Side-chain replacements in a nanobody directed at a CdiI immunity protein

The site on this target, a CdiI immunity protein domain-containing protein from Gammaproteobacteria, posed a problem of mixed chemistry. Its helices and loops placed acidic, basic and amide groups beside hydrophobic ones, and covering a polar group costs energy unless a new partner replaces the displaced water.

Target sequence: MTEMKLKYPESEVDFDVSPAYFIGGFDVYDREETLEVHLNTFDPNNEDEFKKIFEECFFNTRKIDALTVDHKVELVRVLKSALDKSDYDFNKILLDDHDECFYMPSEWNIVDPRCFFENIYSLINKRWK

Starting nanobody: QVQLVESGGGLVQAGGSLRLSCAASGRTFFGLPMGWFRQAPGKEREFVAVVRWFGGITDYAHSVKGRFTISRDNAKNTVYLQMNSLKPEDTAVYYCAVTAGYGGNYRALYWGQGTQVTVSS

The predicted pose of the binder on its target:
């Protein structure tokens, strides 16, 4: 049996990711006076506004520039798999996590967490086509 | 600007069926789910059913599960509520809504004008 596991770019660490991968660019920990001030000017529930900030904080980053086609395929697969589960708890991954120092922008009131990730899915499919 | 246009209400005998329709037009936030709420005289408005545009995920109030079916027609941007085995207790004004929420807790963000459903015994 061949155990061919996708690794992070330039790394021996397995690329074991969840839908949380898509929101790392919104983490305002230790950047409250800079990133958070900026992010709080955007409405994450507005399609055009979210597209702009997702472009800036996800697509146009060194982290994403380093991904191969295989990584992008895996990311699309992971998000689709979560969306296909009617009981997947998207709200849980948006909660602040003091132990891991993860904090979403303080003014962001995401009204429907599942819909938020459905929009991300639409954006990655359009962008990585 | 969201516009919700409801139709299909009326008078029906107990045990009968009705089909409600709700056509959505105008801008909505990221294709938020749509559903139905109802309000009987002297009662608070209550959740009935919801459907998401992505994946067709549905949810129902316990009181209507197995009797009501929510569905959608993507080509017409329309949501339907098929109501079977109607009971006098289903008598209410039925409201189409654009909803938001998670974990079975849905709230309406935008409302239609409502359509009367009357079930006679």
């Amino acid at each position: 049996m061949t155990e061919m596991k996708l690794k992070y770019p330039e790394s021996e660490v397995d690329f074991d990711v969840s839908p949380a991968y898509f929101i790392g660019g919104f983490d305002v920990y230790d950047r409250e006076e800079t990133l958070e001030v900026h992010l709080n000017t955007f409405d994450p529930n507005n399609e055009d506004e979210f597209k702009k900030i997702f472009e800036e904080c996800f697509f146009n980053t060194r982290k994403i520039d380093a991904l191969t086609v295989d990584h992008k395929v895996e990311l699309v697969r992971v998000l689709k798999s979560a969306l296909d589960k009617s009981d997947y708890d998207f709200n849980k991954i948006l909660l602040d996590d003091h132990d891991e120092c993860f904090y979403m922008p303080s003014e962001w009131n995401i009204v429907d967490p599942r819909c938020f990730f459905e929009n991300i899915y639409s954006l990655i499919n359009k962008r990585w086509k | 600007q969201v516009q919700l246009v409801e139709s299909g209400g009326g008078l029906v005998q107990a045990g009968g069926s009705l089909r409600l329709s709700c056509a959505a037009s105008g801008r909505t936030f990221f294709g938020l789910p749509m559903g139905w709420f109802r309000q009987a005289p002297g009662k608070e408005r209550e959740f009935v059913a919801v459907v998401r545009w992505f994946g067709g995920i549905t949810d129902y109030a316990h009181s209507v599960k197995g009797r009501f079916t929510i569905s959608r027609d993507n080509a017409k941007n329309t949501v339907y509520l098929q109501m079977n085995s109607l009971k006098p207790e289903d008598t209410a004004v039925y409201y189409c809504a654009v909803t938001a929420g998670y974990g079975g807790n849905y709230r309406a963000l935008y409302w239609g004008q409502g359509t009367q459903v009357t079930v006679s015994s």

Numbering is sequential along each chain and follows no antibody scheme. All structures and outcomes were computed, and none was measured.

In the starting model, the binder's Phe30 (CDR1) lay against target Glu47 and Asn119, Arg52 and Phe54 (CDR2) met the surface around Asp112 and Glu118, and CDR3 ran alongside Val111 to Pro113. Each trial altered the baseline, the best design up to that point. Replaced residues always belong to the binder.

(1) Leu32 to Asp in CDR1, with Ile57 to Val in CDR2, ranked far lower. Leu32 had rested on target Asp112 and Cys115, and Ile57 on Ser86 and Arg114. The variant had no reliable pose, but repulsion between the new carboxylate and Asp112 was a plausible cause.

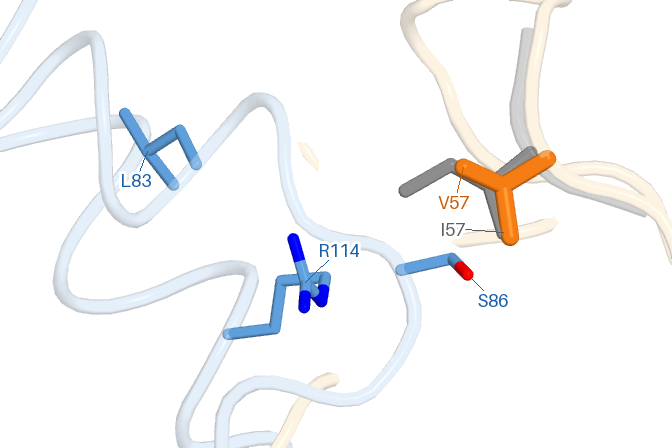
Ile57 to Val, overlaid on the earlier pose near target Leu83, Ser86 and Arg114, with the old side chain gray, the new orange and the target blue. Throughout, dashed lines are the polar contacts of just the one model drawn; the text follows the consensus of the predictions, so the two can differ.

(2) With Gly101 to Tyr and Arg107 to Tyr, both in CDR3, predicted binding was improved, and this became the baseline. Position 101 kept its backbone hydrogen bond to target Asp112 but lost that to Val111, while Tyr107 made no lasting contact. Binder Arg52 gained a salt bridge to Glu118, which perhaps outweighed contacts lost by Ile57 and Tyr102.

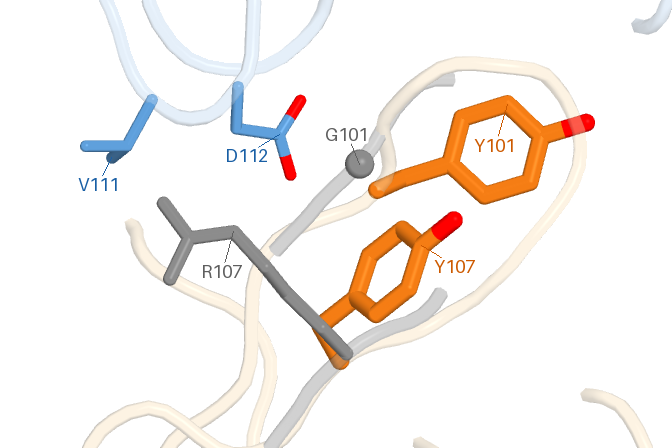
Gly101 to Tyr and Arg107 to Tyr, with target Val111 and Asp112.

(3) Arg27 to His in CDR1 and Arg52 to Met made the nanobody much less likely to bind, by the model. Arg27 had paired with target Asp43, and Arg52 with both Asp112 and Glu118. Neutral methionine cannot form such salt bridges, which may explain why no dependable pose emerged.

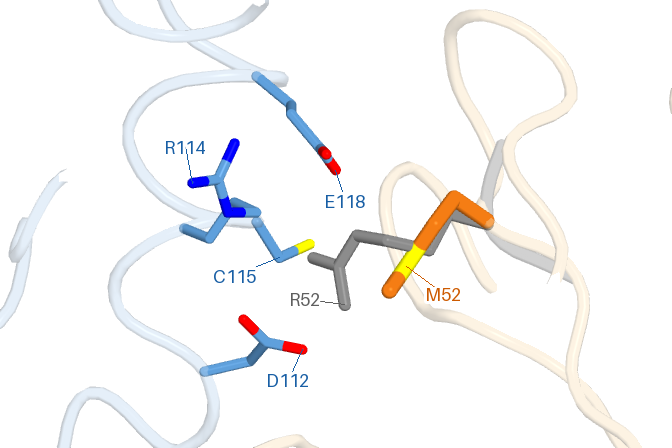
Arg52 to Met, overlaid on the earlier pose, with target Asp112, Arg114 and Glu118.

(4) Phe54 to Tyr, together with Ala100 to Ser and Ala108 to Gly in CDR3, ranked lower. Tyr54 retained packing on target Leu83, Glu118 and Tyr121, lost Lys80 and added a hydrogen bond to Asp84. Position 100 still met Val111, and position 108 stayed clear of the target, so the contacts offered no evident explanation.

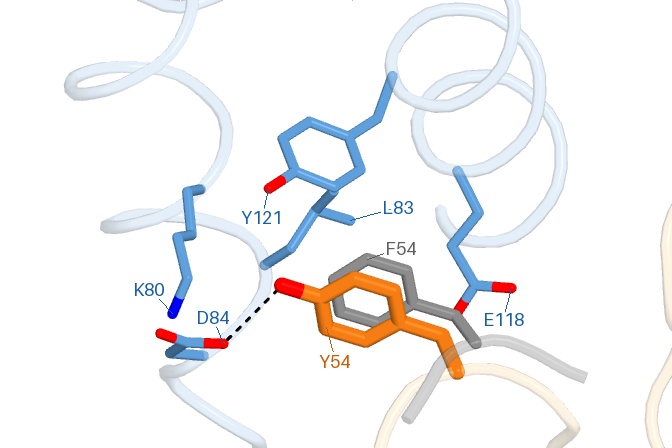
Phe54 to Tyr, with target Lys80, Leu83, Asp84 and Tyr121.

(5) Phe54 to Tyr, now with Gly55 to Glu in CDR2 and Leu109 to Val in CDR3, ranked higher, and all three were carried forward. Tyr54 again bonded to target Asp84, Glu55 formed a new salt bridge with Lys80, and position 109 lost a marginal contact with Val111. Since trial 4 shared the tyrosine, the accompanying replacements evidently made the difference, plausibly through the new charge pair.

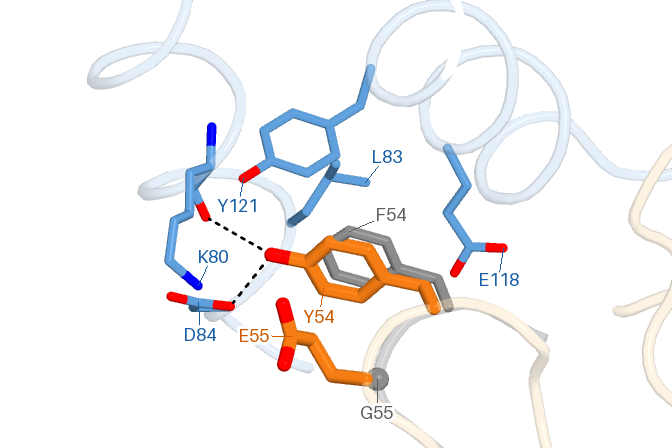
Phe54 to Tyr and Gly55 to Glu, with target Lys80 and Asp84.

(6) Gly31 to Phe in CDR1, Trp53 to Ser in CDR2 and Tyr101 to Gly greatly reduced predicted binding. Phe31 packed on target Glu47, Cys115 and Asn119, but the binder's Phe30 lost Glu47, Phe50 and its backbone bond to Asn119, suggesting that the new ring displaced its neighbour. Position 53 remained without a stable contact, and Gly101 still bonded to Asp112.

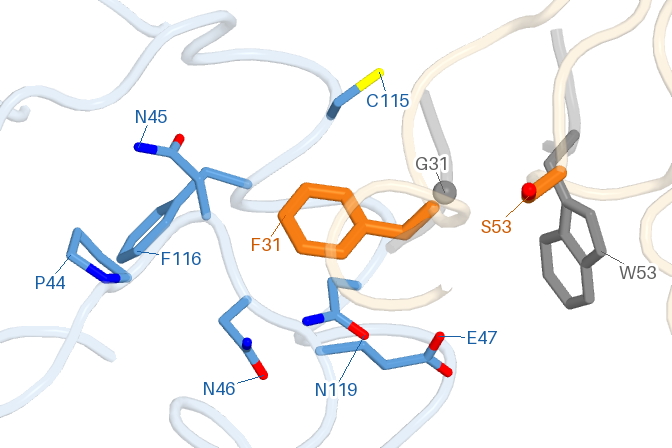
Gly31 to Phe and Trp53 to Ser, with target Glu47, Cys115 and Asn119.

(7) Pro33 to His in CDR1 and Tyr101 to Ile ranked far lower. Pro33 had only grazed target Asp112, and Tyr101 had bonded to it through the backbone. With no trustworthy pose, the cause stayed uncertain, although either replacement could have reshaped its loop.

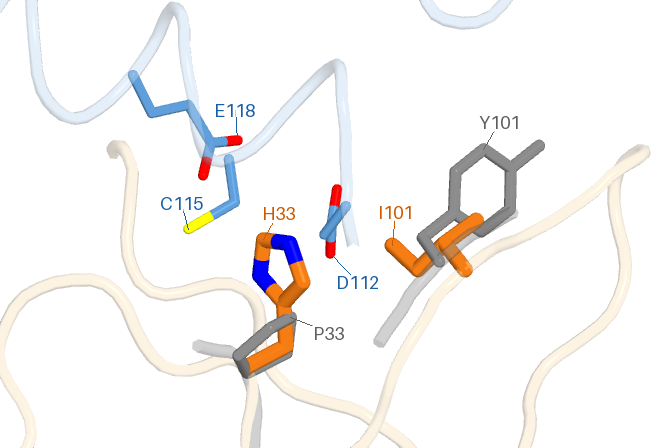
Tyr101 to Ile and Pro33 to His, overlaid on the earlier pose, with target Asp112 and Cys115.

(8) After Phe30 to Asn and Tyr54 to Met, the nanobody was predicted to bind much more weakly. Phe30 had packed across target Asn45 to Glu47, Phe50 and Asn119, whereas asparagine made only glancing contacts. Met54 kept Leu83 and Glu118 but lost Tyr121 and Asp84. Both patches appeared to need a broad ring.

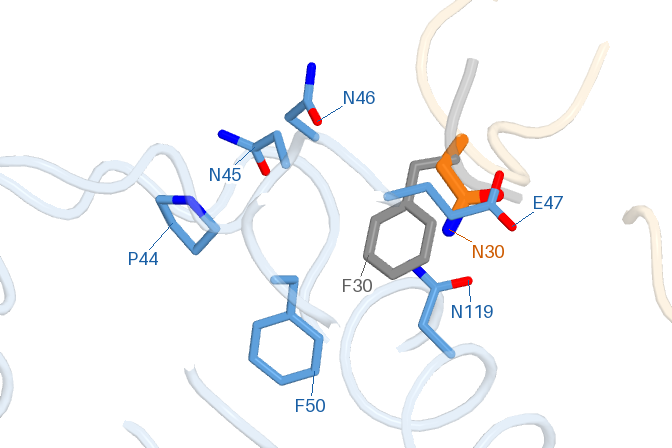
Phe30 to Asn, with target Glu47, Phe50 and Asn119.

(9) Phe30 to Tyr and Arg52 to Lys were together expected to hurt severely, and no convincing pose was found. The added hydroxyl may have fitted poorly near target Phe50, or lysine may have failed to span Asp112 and Glu118 as arginine's wider guanidinium group had.

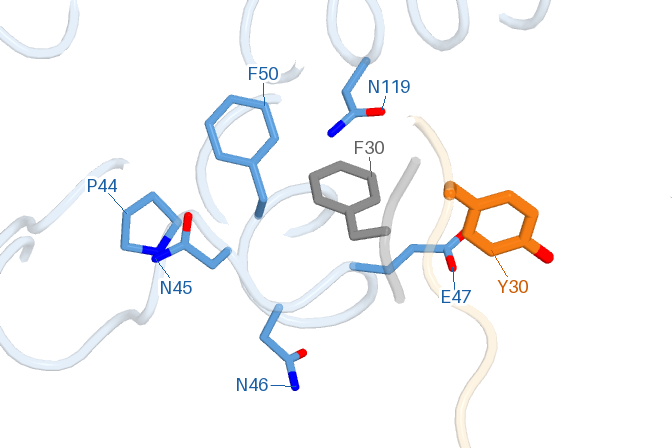
Phe30 to Tyr, overlaid on the earlier pose, with target Glu47, Phe50 and Asn119.

(10) Arg27 to Ile and Gly31 to Asn made binding more likely, by the model, giving a new baseline. Position 27, by now away from the target, stayed so. Where glycine had only brushed the surface, Asn31 hydrogen-bonded to target Asn119. Binder Thr28 gained a backbone bond to Glu47, and Phe30 exchanged Asn46 for Lys51 and Leu123. Unlike phenylalanine, the small amide seemed to let CDR1 settle closer.

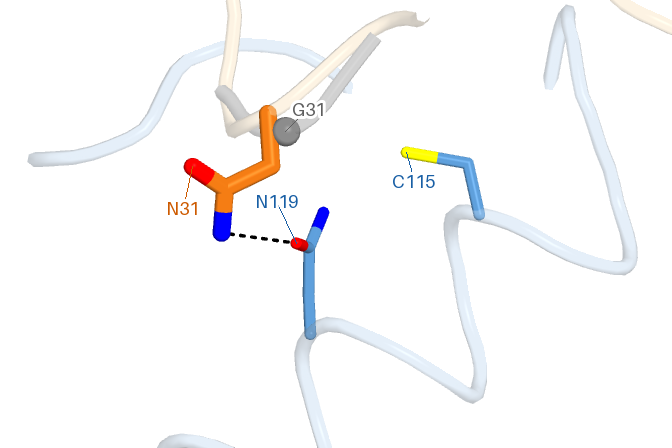
Gly31 to Asn, with target Cys115 and Asn119.

(11) Phe29 to Val and Phe30 to Leu, both in CDR1, ranked lower. Val29 packed on target Asn45, which Phe29 had scarcely reached. Leu30 kept Glu47 and Asn119 but lost Phe50, Lys51, Leu123 and both backbone bonds, suggesting that hydrophobicity could not substitute for the ring's size and shape.

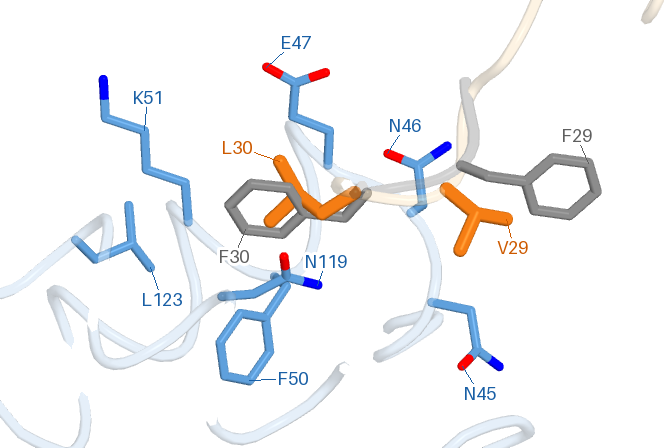
Phe30 to Leu and Phe29 to Val, with target Asn45, Phe50, Lys51 and Leu123.

(12) With Phe29 to Arg, Pro33 to Asn and Tyr54 to Arg, predicted binding was sharply reduced and the pose was unresolved. Positions 29 and 33 had made only faint contacts. Suspicion therefore fell on losing the ring against target Leu83 and Tyr121 and adding positive charge near Lys80.

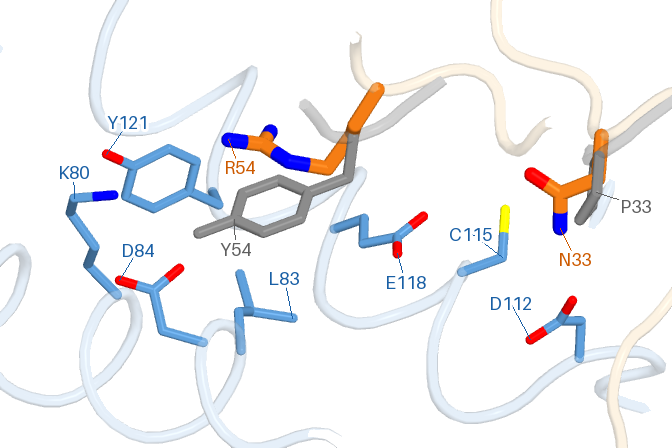
Tyr54 to Arg and Pro33 to Asn, overlaid on the earlier pose, with target Leu83, Asp112 and Tyr121.

(13) Arg52 to Asn, Tyr54 to Lys and Glu55 to Gly ranked far lower, without a credible pose. They removed the CDR2 side chains that had paired with target Asp112, Glu118, Asp84 and Lys80, probably too much to lose at once.

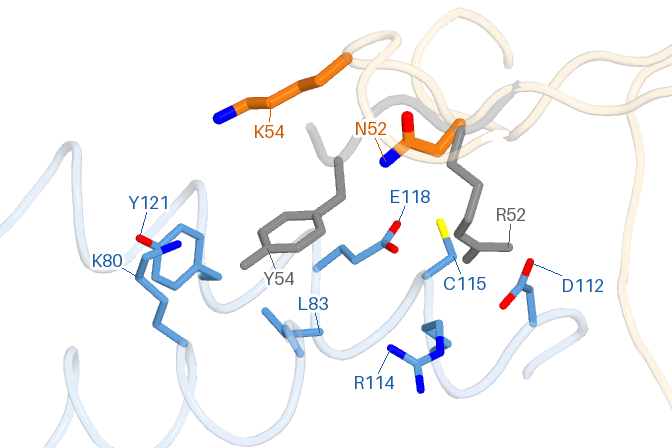
Tyr54 to Lys and Arg52 to Asn, overlaid on the earlier pose, with target Lys80, Asp112 and Glu118.

(14) Asn31 to Gly, Tyr54 to Phe and Tyr101 to Gly left the nanobody far less likely to bind, by the model. The groups that had bonded to target Asn119 and Asp84 were gone. That did not fully explain the lack of a reliable pose, since the starting design had carried all three restored residues.

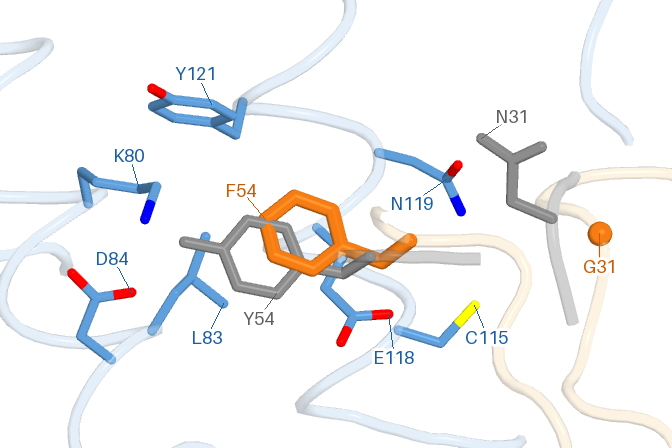
Tyr54 to Phe and Asn31 to Gly, with target Asp84 and Asn119.

(15) Tyr54 to Ile, with Tyr101 to Trp and Tyr102 to Asn in CDR3, was predicted to weaken binding greatly. Ile54 retained only target Glu118, and Asn102 gave up Asn91 and Pro113, while Trp101 preserved the backbone bond to Asp112. Lost aromatic packing was the likeliest cause.

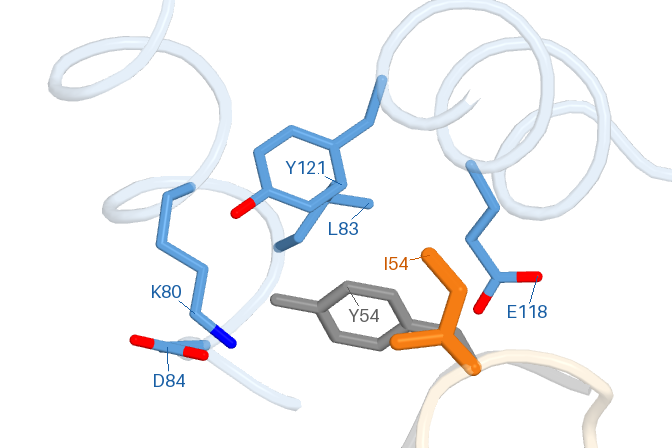
Tyr54 to Ile, with target Leu83, Glu118 and Tyr121.

(16) Leu32 to Val, Tyr54 to Arg and Ala100 to Asn ranked far lower, and their placement remained uncertain. Leu32 had covered target Val111 and Cys115, and Ala100 had touched Val111. A shorter side chain and a polar one may both have suited this nonpolar patch poorly, compounding the loss of the ring at 54.

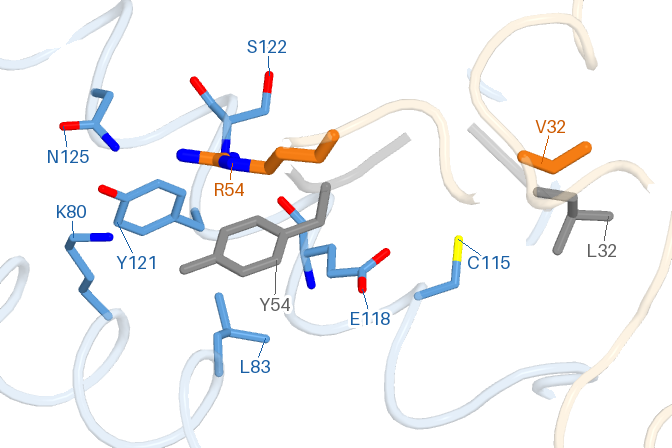
Tyr54 to Arg and Leu32 to Val, overlaid on the earlier pose, with target Leu83, Cys115 and Tyr121.

(17) Arg52 to Ser and Tyr54 to Asp reduced predicted binding steeply and gave no settled pose. Serine could not replace the salt bridges to target Asp112 and Glu118, and aspartate was probably repelled by Asp84 and Glu118.

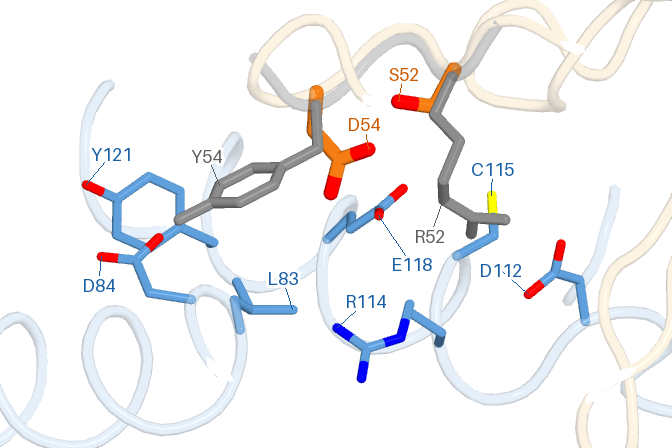
Tyr54 to Asp and Arg52 to Ser, overlaid on the earlier pose, with target Asp84, Asp112 and Glu118.

The best design came from trial 10 and carried Ile27, Asn31, Tyr54, Glu55, Tyr101, Tyr107 and Val109. It ranked far above the start, with a confidently predicted interface.

Final nanobody: QVQLVESGGGLVQAGGSLRLSCAASGITFFNLPMGWFRQAPGKEREFVAVVRWYEGITDYAHSVKGRFTISRDNAKNTVYLQMNSLKPEDTAVYYCAVTAYYGGNYYAVYWGQGTQVTVSS

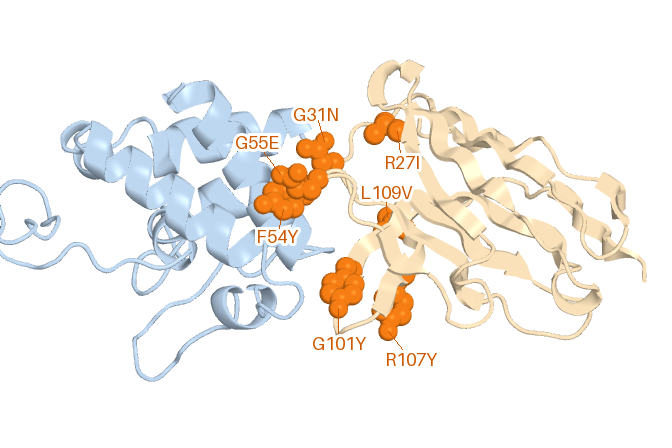
The final complex, with the target pale blue, the binder pale orange and side chains differing from the start as orange spheres.

No replacement was tested alone, so the preferences at single positions remained inferences. The predictions favored two aromatic anchors on the binder: Phe30 against target Phe50 and Leu123, and Tyr54 against Leu83 and Tyr121, within hydrogen-bonding reach of Asp84. Around them, they favored matched polar partners, with Arg52 bridging Asp112 and Glu118, Glu55 facing Lys80 and Asn31 meeting Asn119. Nonpolar Leu32 and Ala100 covered Val111, Tyr102 packed on Pro113, and the backbone at 101 bonded to Asp112. The changes to avoid, by the model, were removing either anchoring ring, replacing Arg52 even with lysine, crowding position 31 and placing acidic side chains beside the target's carboxylates.